# Minibinder design against transcription factor Adf-1-like

The target is transcription factor Adf-1-like from *Liolophura japonica*.

Target sequence: MPGQWSTEEIKQLICEVEERPTLWNVLVDEYRDRVKKSDSWKQVAEALNKEQCEVEKKFHTLRTQYAAEVKAEEKRKSGSEGVVKKSKWQYMEALSFVGAGMKKRQGSSSEVGPLYAC

Starting binder sequence: SDERYARIIKNIGEQIRTLARVLERVRRTGDRVRLDEARAVTKALIRRVRRLIRRLESEKRRSEITERFIAVLRFFLRELRRILAALEALQ

Folding the sequences together gives this model.
């Protein structure tokens, strides 16, 4: 099976990351602490019974897709007066907390903020 | 389960205090660094708190501690909305 990630595992990954502001909240001091961030990823990996590098890589992929979905949604807003068609991607709402680190620029590609990568 | 919610609530409280400190810094110094991030984090926490309240309210057997969690989360929601309004006024 490609990916080795079930929908249930992906939902759990998102929940575990959201619980750990060190991994996403740019305002907390621990966000910049490499040791504390690594410890948080280790806890996520343990909760899912997966390797730390694997969960970090998977979440980076999800964050990248989220950024693409946000960009696509913004384009639909520009072309639609007052009515917005929301993304159909099943993780869009669950990942909304990662938007805190994303820069918003009209007409340019937004780069997802720094992600902790393996 | 009760321990998990207590930990979540404690962490959200800490994040609210961090947001309040960012708001105070912008007011005191005019330094708008992190203002956009603070607004976005506040919105994310509002969504999180609302989801937690809905989940807890949907439990068929609601214990006294569940009611206490809901009460704290409703207080957090009010504080987060106040912070969001203040941050948006500074835009």
């Amino acid at each position: 099976m490609p990916g080795q990630w079930s929908t249930e595992e992906i939902k759990q990954l998102i929940c575990e990351v959201e619980e750990r502001p060190t991994l996403w909240n740019v305002l907390v001091d621990e966000y910049r602490d490499r040791v504390k961030k690594s410890d948080s990823w280790k806890q996520v990996a343990e909760a899912l019974n997966k390797e730390q590098c694997e969960v970090e890589k998977k979440f980076h992929t999800l964050r990248t897709q989220y950024a693409a979905e946000v960009k696509a949604e913004e384009k639909r807003k520009s072309g639609s007066e007052g009515v917005v068609k929301k993304s159909k991607w099943q993780y869009m709402e669950a990942l909304s907390f990662v938007g805190a680190g994303m820069k918003k620029r009209q007409g340019s590609s937004s780069e997802v903020g720094p992600l902790y990568a393996c | 389960s009760d321990e998990r919610y207590a930990r979540i609530i404690k962490n959200i409280g800490e994040q609210i205090r961090t947001l309040a400190r960012v708001l105070e810094r912008v007011r005191r110094t005019g330094d708008r660094v992190r203002l956009d991030e603070a607004r976005a984090v506040t919105k994310a926490l509002i969504r999180r708190v609302r989801r937690l309240i809905r989940r807890l309210e949907s439990e068929k057997r609601r214990s006294e501690i569940t009611e206490r969690f809901i009460a704290v989360l409703r207080f957090f929601l009010r504080e987060l909305r106040r912070i969001l309004a203040a941050l948006e006024a500074l835009q």

All structures and binding effects described here are computational predictions, with no experimental measurements behind them.

## The central face of the two binder helices

The first variant is Gln15Tyr, in binder helix 1, where the glutamine rests against target Pro21 and hydrogen-bonds to target Asn25. The calculation strongly disfavors it relative to the starting design, which remains the baseline. No reliable placement emerges, so it is only an inference that the bulky ring cannot reproduce the amide's fit.

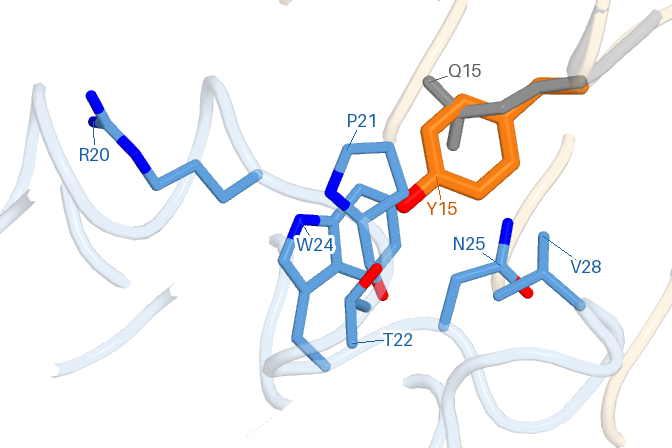
Gln15Tyr laid onto the earlier pose near target Pro21, Trp24 and Asn25, with the old side chain gray, the new one orange and target residues blue. In every panel, a dashed line is a polar contact in that particular model; the discussion ignores those that don't recur across predictions.

Ala40Gly removes a helix 2 methyl group that lies against target Ala100. The result is a much better predicted binder and becomes the baseline. Gly40 only grazes that alanine, while binder Val22 now reaches target Leu27 and binder Ala44 reaches target Trp24. The benefit may come from the helices settling differently against these hydrophobic residues.

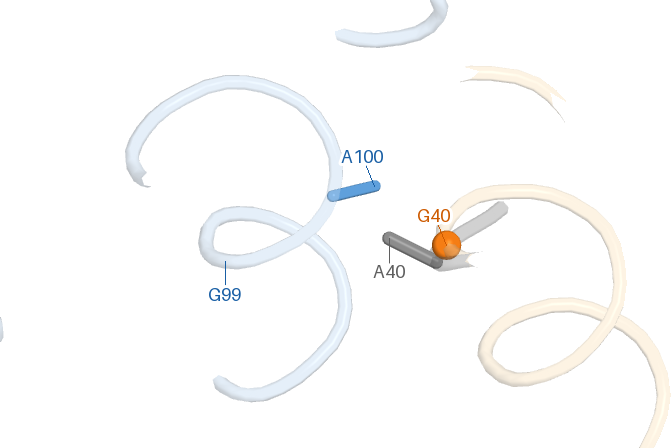
Ala40Gly beside target Gly99 and Ala100.

Farther along helix 2, Arg47Leu replaces an arginine that hydrogen-bonds to the side chain and backbone of target Ser96. This replacement is predicted to impair binding and is dropped. Leu47 finds no lasting partner, and the pose shifts, costing binder Arg4 its salt bridges and binder Ile8 its contact with target Glu19. Other contacts form on helix 1, but they apparently do not compensate.

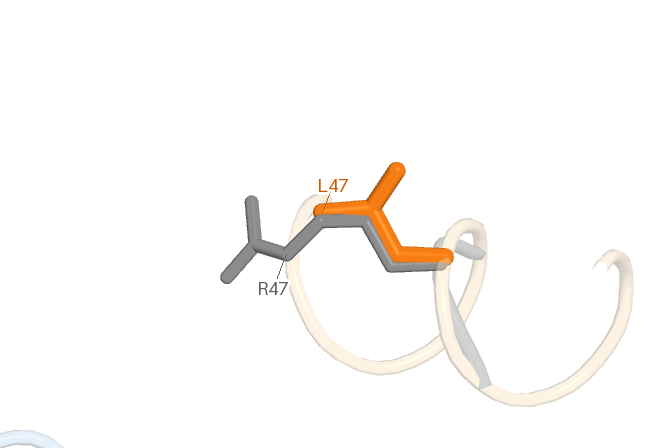
Arg47Leu with the old binder laid onto the new pose and no target residue near enough to draw.

Arg48His alters the next residue, which touches target Glu18 and Glu19 and hydrogen-bonds to the Glu18 backbone. The variant is a much poorer predicted binder. It adopts a different pose, with His48 against target Ser96 and Gly99 and bonded to the Ser96 backbone. A short, rigid ring may suit the glutamate patch less well than a flexible polar chain.

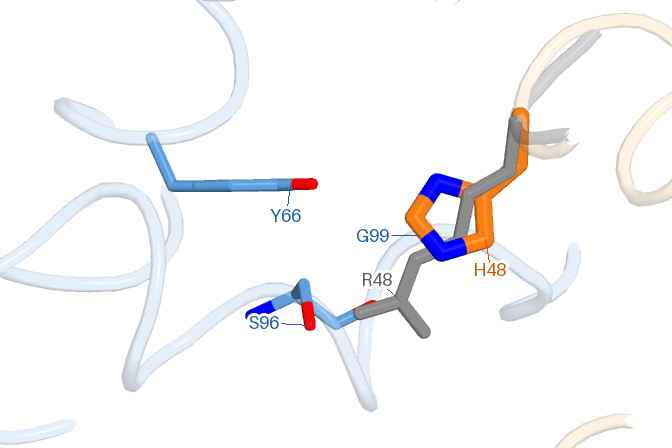
Arg48His with the old binder laid onto the new pose, near target Tyr66, Ser96 and Gly99.

Val41Ser puts a hydroxyl group where the helix 2 valine nestles among target Trp24, Asn25 and Leu27. It is heavily disfavored by the calculation. Ser41 hydrogen-bonds to the backbone of target Ala100 instead, and the shifted binder again loses the contacts of its Arg4 and Ile8. Serine is probably too small and polar to cover the tryptophan and leucine.

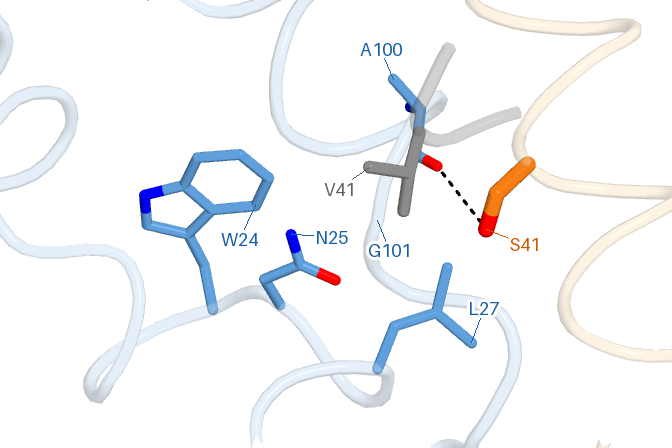
Val41Ser among target Trp24, Asn25, Leu27, Ala100 and Gly101.

## Charged edges and the aromatic patch between them

Ile8Arg + Arg51Ile changes both helices: binder Ile8 leans on target Glu19, and binder Arg51 forms a salt bridge with target Glu18. The pair is predicted to impair binding severely. In a shifted pose, Arg8 only brushes target Cys15 and Glu18, Ile51 meets target Glu93, and binder Ala44 and Leu45 leave target Trp24. That lost packing may explain the result, but neither replacement can be blamed alone.

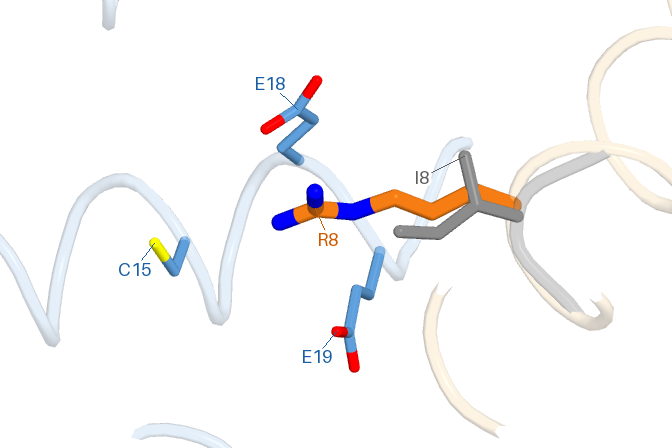
Ile8Arg with the old binder laid onto the new pose, near target Cys15, Glu18 and Glu19.

Arg34Ala + Asp36Glu sits near the start of helix 2. Binder Arg34 touches target Leu27 while lying close to the like-charged target Arg32, and binder Asp36 forms a salt bridge with target Lys104. This variant is a poorer predicted binder than the baseline. Neither new residue keeps a stable contact, which suggests that the losses outweigh any relief from charge repulsion.

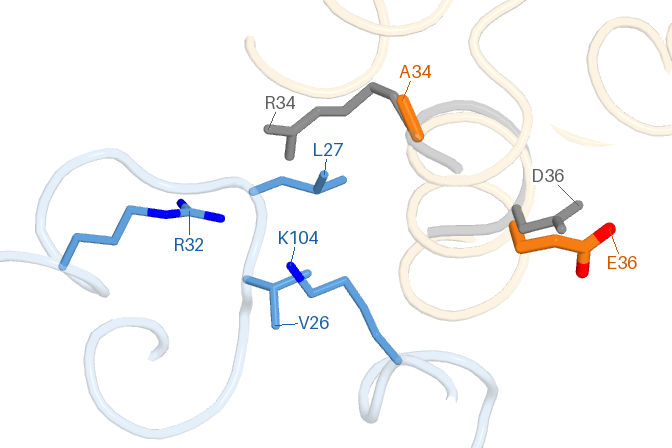
Arg34Ala + Asp36Glu near target Val26, Leu27, Arg32 and Lys104.

Glu37Trp places a large aromatic group on helix 2, where the glutamate rests on target Val26. The calculation disfavors it by a wide margin. The model gives no dependable pose, so there are no new contacts to explain the result.

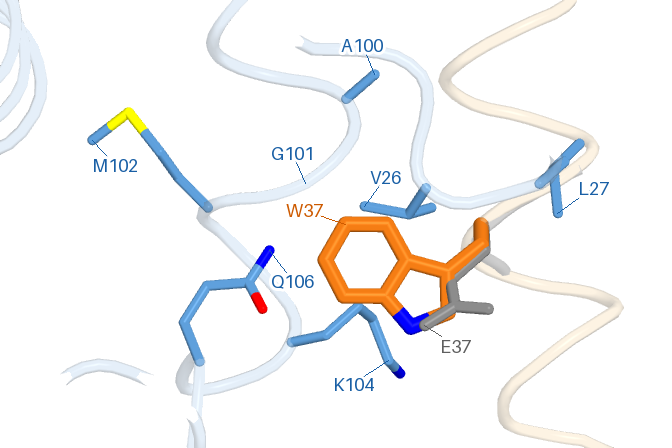
Glu37Trp laid onto the earlier pose, near target Val26, Leu27, Ala100 and Lys104.

Ala44Leu enlarges a helix 2 residue tucked against target Trp24 and Phe97. A large impairment of binding is predicted. The binder docks differently, with Leu44 on target Gly99 and Ala100, probably because the space beside the two aromatic rings accommodates little more than a methyl group.

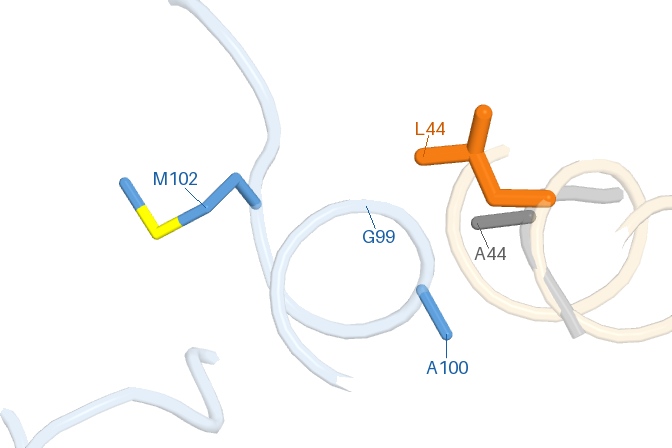
Ala44Leu with the old binder laid onto the new pose, near target Gly99, Ala100 and Met102.

Early in helix 1, Arg4Met removes the charge that pairs with target Glu16 and Glu19. This too is a far poorer predicted binder, and the baseline still carries only Ala40Gly. Met4 ends up against target Glu93 and Ala94 in a different pose, suggesting that the two salt bridges help orient the binder.

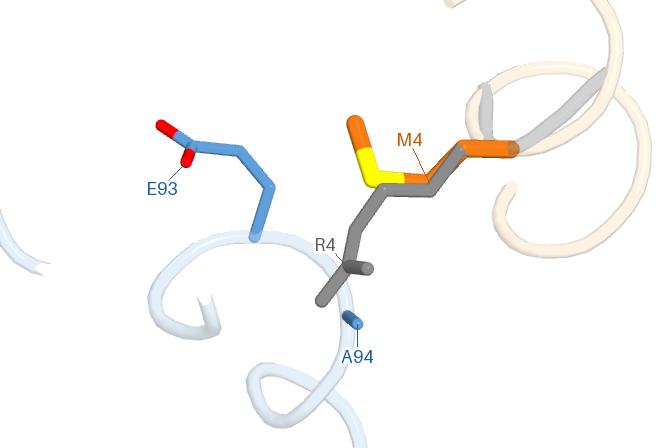
Arg4Met with the old binder laid onto the new pose, near target Glu93 and Ala94.

## The polar rim along helix 2

Glu37Gln exchanges the acid beside target Val26 for a neutral amide of similar size. The calculation favors this variant, and it becomes the baseline. Gln37 keeps the same partner, while binder Arg34 lets go of target Leu27 and binder Arg48 of target Glu19. These contacts do not explain the gain, although a neutral group may be easier to shield from water beside a valine.

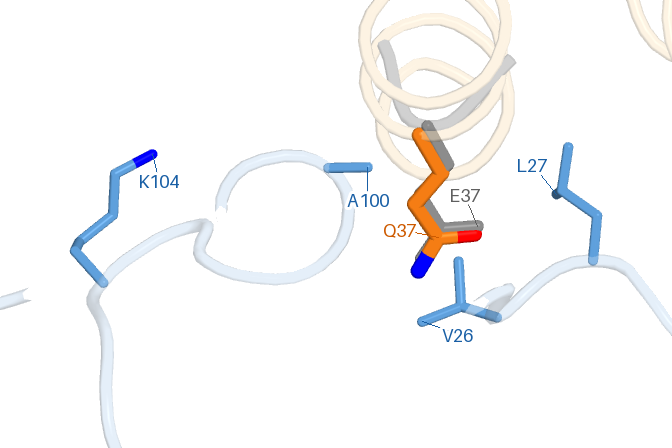
Glu37Gln near target Val26, Leu27, Ala100 and Lys104.

Arg17Gln + Arg48Gln removes two positive charges. Arg17, in binder helix 1, has no regular target partner, and binder Arg48 now lies against target Glu18. Together the replacements are predicted to improve binding, and both are carried forward. Gln17 stays out of contact, Gln48 remains on target Glu18, and binder Asn11 gains a hydrogen bond to the backbone of target Glu19. That bond may contribute, but the effects of the two replacements cannot be separated.

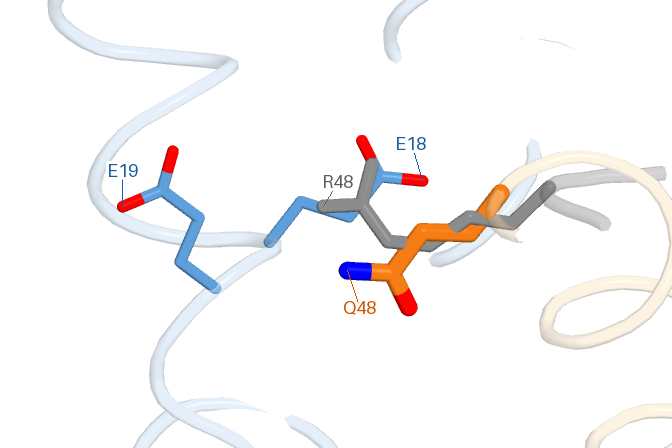
Arg48Gln beside target Glu18 and Glu19.

Gly40Asp adds an acidic side chain at a position that has no persistent target contact in this baseline. Predicted binding is essentially unchanged, so glycine stays. Asp40 touches target Ala100 and forms a salt bridge with target Lys103, perhaps just repaying the cost of stripping water from the charges. Its tolerance here means that size alone does not account for the results at position 40.

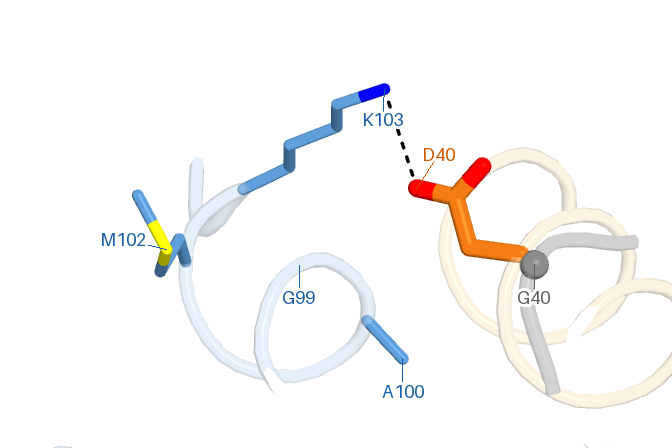
Gly40Asp near target Gly99, Ala100, Met102 and Lys103.

Lys43Arg swaps one basic residue for another at a helix 2 site with no consistent target partner. The calculation has no real preference, and lysine is retained. Arg43 also fails to engage the target, so an exchange that preserves charge probably matters little here.

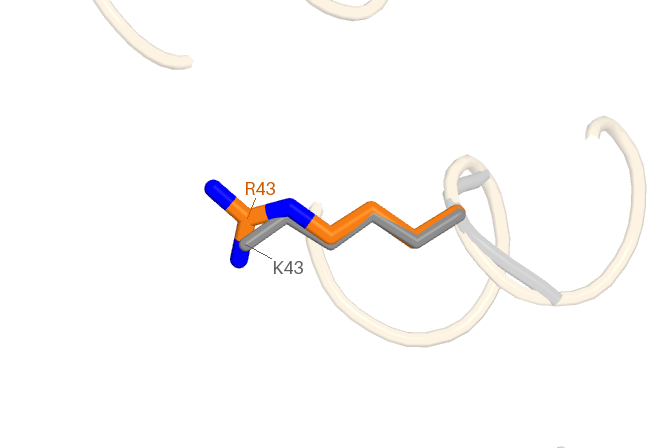
Lys43Arg, with no target residue near enough to draw.

Gln37Trp brings tryptophan back to the position facing target Val26. This time the variant is about as good a predicted binder as the baseline, which keeps glutamine. Trp37 spreads over target Val26, Leu27 and Gly101 and hydrogen-bonds to the Gly101 backbone, with no net benefit. The earlier tryptophan variant differs from this one only at binder positions 17 and 48, so tolerance of the ring appears to depend on the rest of the binder.

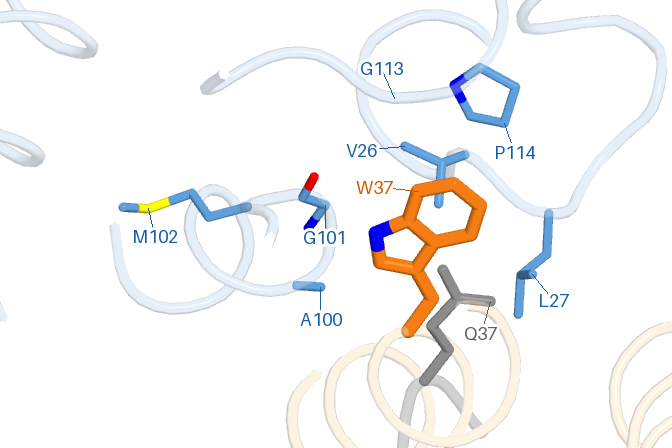
Gln37Trp near target Val26, Leu27, Ala100, Gly101 and Met102.

## Contacts around target Glu18 and Trp24

Arg51Gln neutralizes the helix 2 residue that forms a salt bridge with target Glu18. It is neither favored nor disfavored by the calculation and is not adopted. Gln51 loses touch with the target, but binder Arg47 now reaches target Glu93 and hydrogen-bonds to its backbone. Either this compensates or the original salt bridge contributes little.

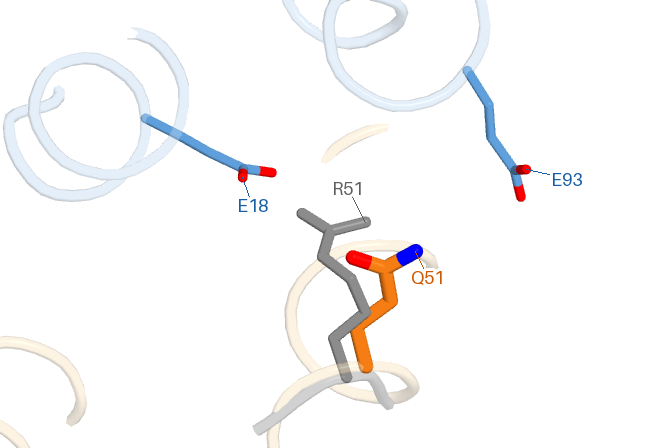
Arg51Gln with target Glu18 and Glu93.

Val41Leu + Gln48Leu enlarges the residue lying on target Trp24, Asn25 and Leu27 and removes the amide beside target Glu18. The combination is predicted to impair binding greatly. Both leucines keep the old partners, with Leu41 adding target Ala100 and Gly101 and Leu48 adding target Glu19 and Pro21. On helix 1, however, binder Asn11 trades target Glu19 and Pro21 for Thr22, binder Thr18 moves from target Leu27 to Val28, and binder Arg4 approaches the like-charged target Arg20. One or both leucines may disturb the seating of that helix.

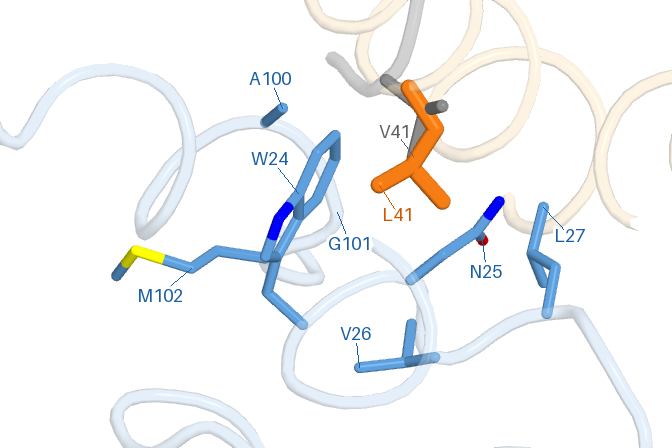
Val41Leu among target Trp24, Asn25, Leu27, Ala100 and Gly101.

Arg4Gln + Gln48Ser replaces the arginine paired with target Glu16 and Glu19 and shortens the side chain on target Glu18. The outcome is a much poorer predicted binder. Gln4 scarcely reaches target Glu19, although Ser48 hydrogen-bonds to target Glu18 and binder Arg47 settles against target Ser96. Loss of the salt bridges is a plausible cause, in line with Arg4Met, but the serine may share responsibility.

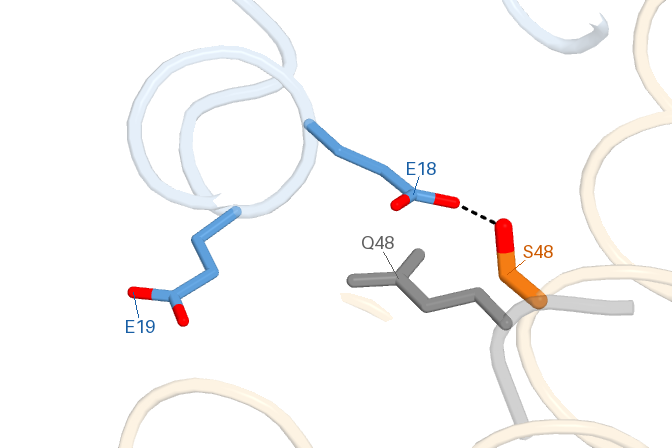
Gln48Ser beside target Glu18 and Glu19.

## The whole interface

The best design overall carries Arg17Gln + Glu37Gln + Ala40Gly + Arg48Gln. It is a far better predicted binder than the starting design, and its interface is modelled with confidence.

Final binder sequence: SDERYARIIKNIGEQIQTLARVLERVRRTGDRVRLDQARGVTKALIRQVRRLIRRLESEKRRSEITERFIAVLRFFLRELRRILAALEALQ

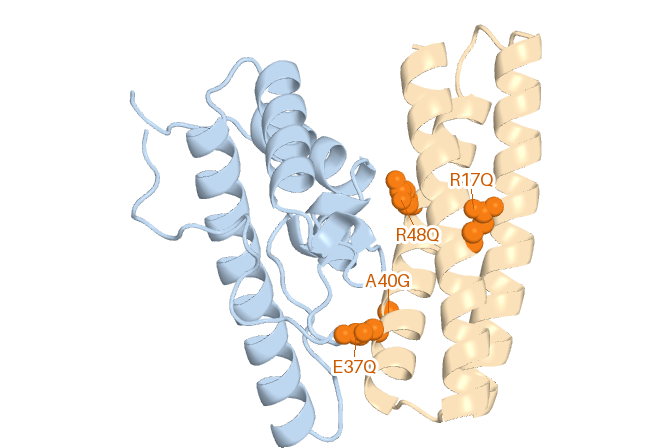
The final complex, with the target pale blue, the binder pale orange and side chains that differ from the start as orange spheres.

The predictions favor a compact hydrophobic center. Binder Val41, Ala44 and Leu45 cover target Trp24, with Ala44 also meeting target Phe97, while binder Thr18, Val22 and Val41 surround target Leu27. Valine at 41 and alanine at 44 are the preferred residues among those tried.

On helix 1, the calculation favors a positive charge at position 4, facing target Glu16 and Glu19, and glutamine at 15, bonded to target Asn25. Binder Ile8 and Asn11 add contacts with target Glu19, though neither is tested alone. Along helix 2, it favors glutamine over glutamate at 37 and glycine over alanine at 40, and it prefers to keep the hydrogen-bonding arginine at 47 beside target Ser96. A flexible polar side chain appears to suit position 48, while positions 43 and 51 each tolerate a polar alternative.

The predictions argue against removing the charge at binder position 4, placing tyrosine at 15 or histidine at 48, making 41 small and polar, or putting leucine at 44 or 47. Extra contacts alone do not ensure better predicted binding, and every variant that shifts the binder or docks it differently is disfavored.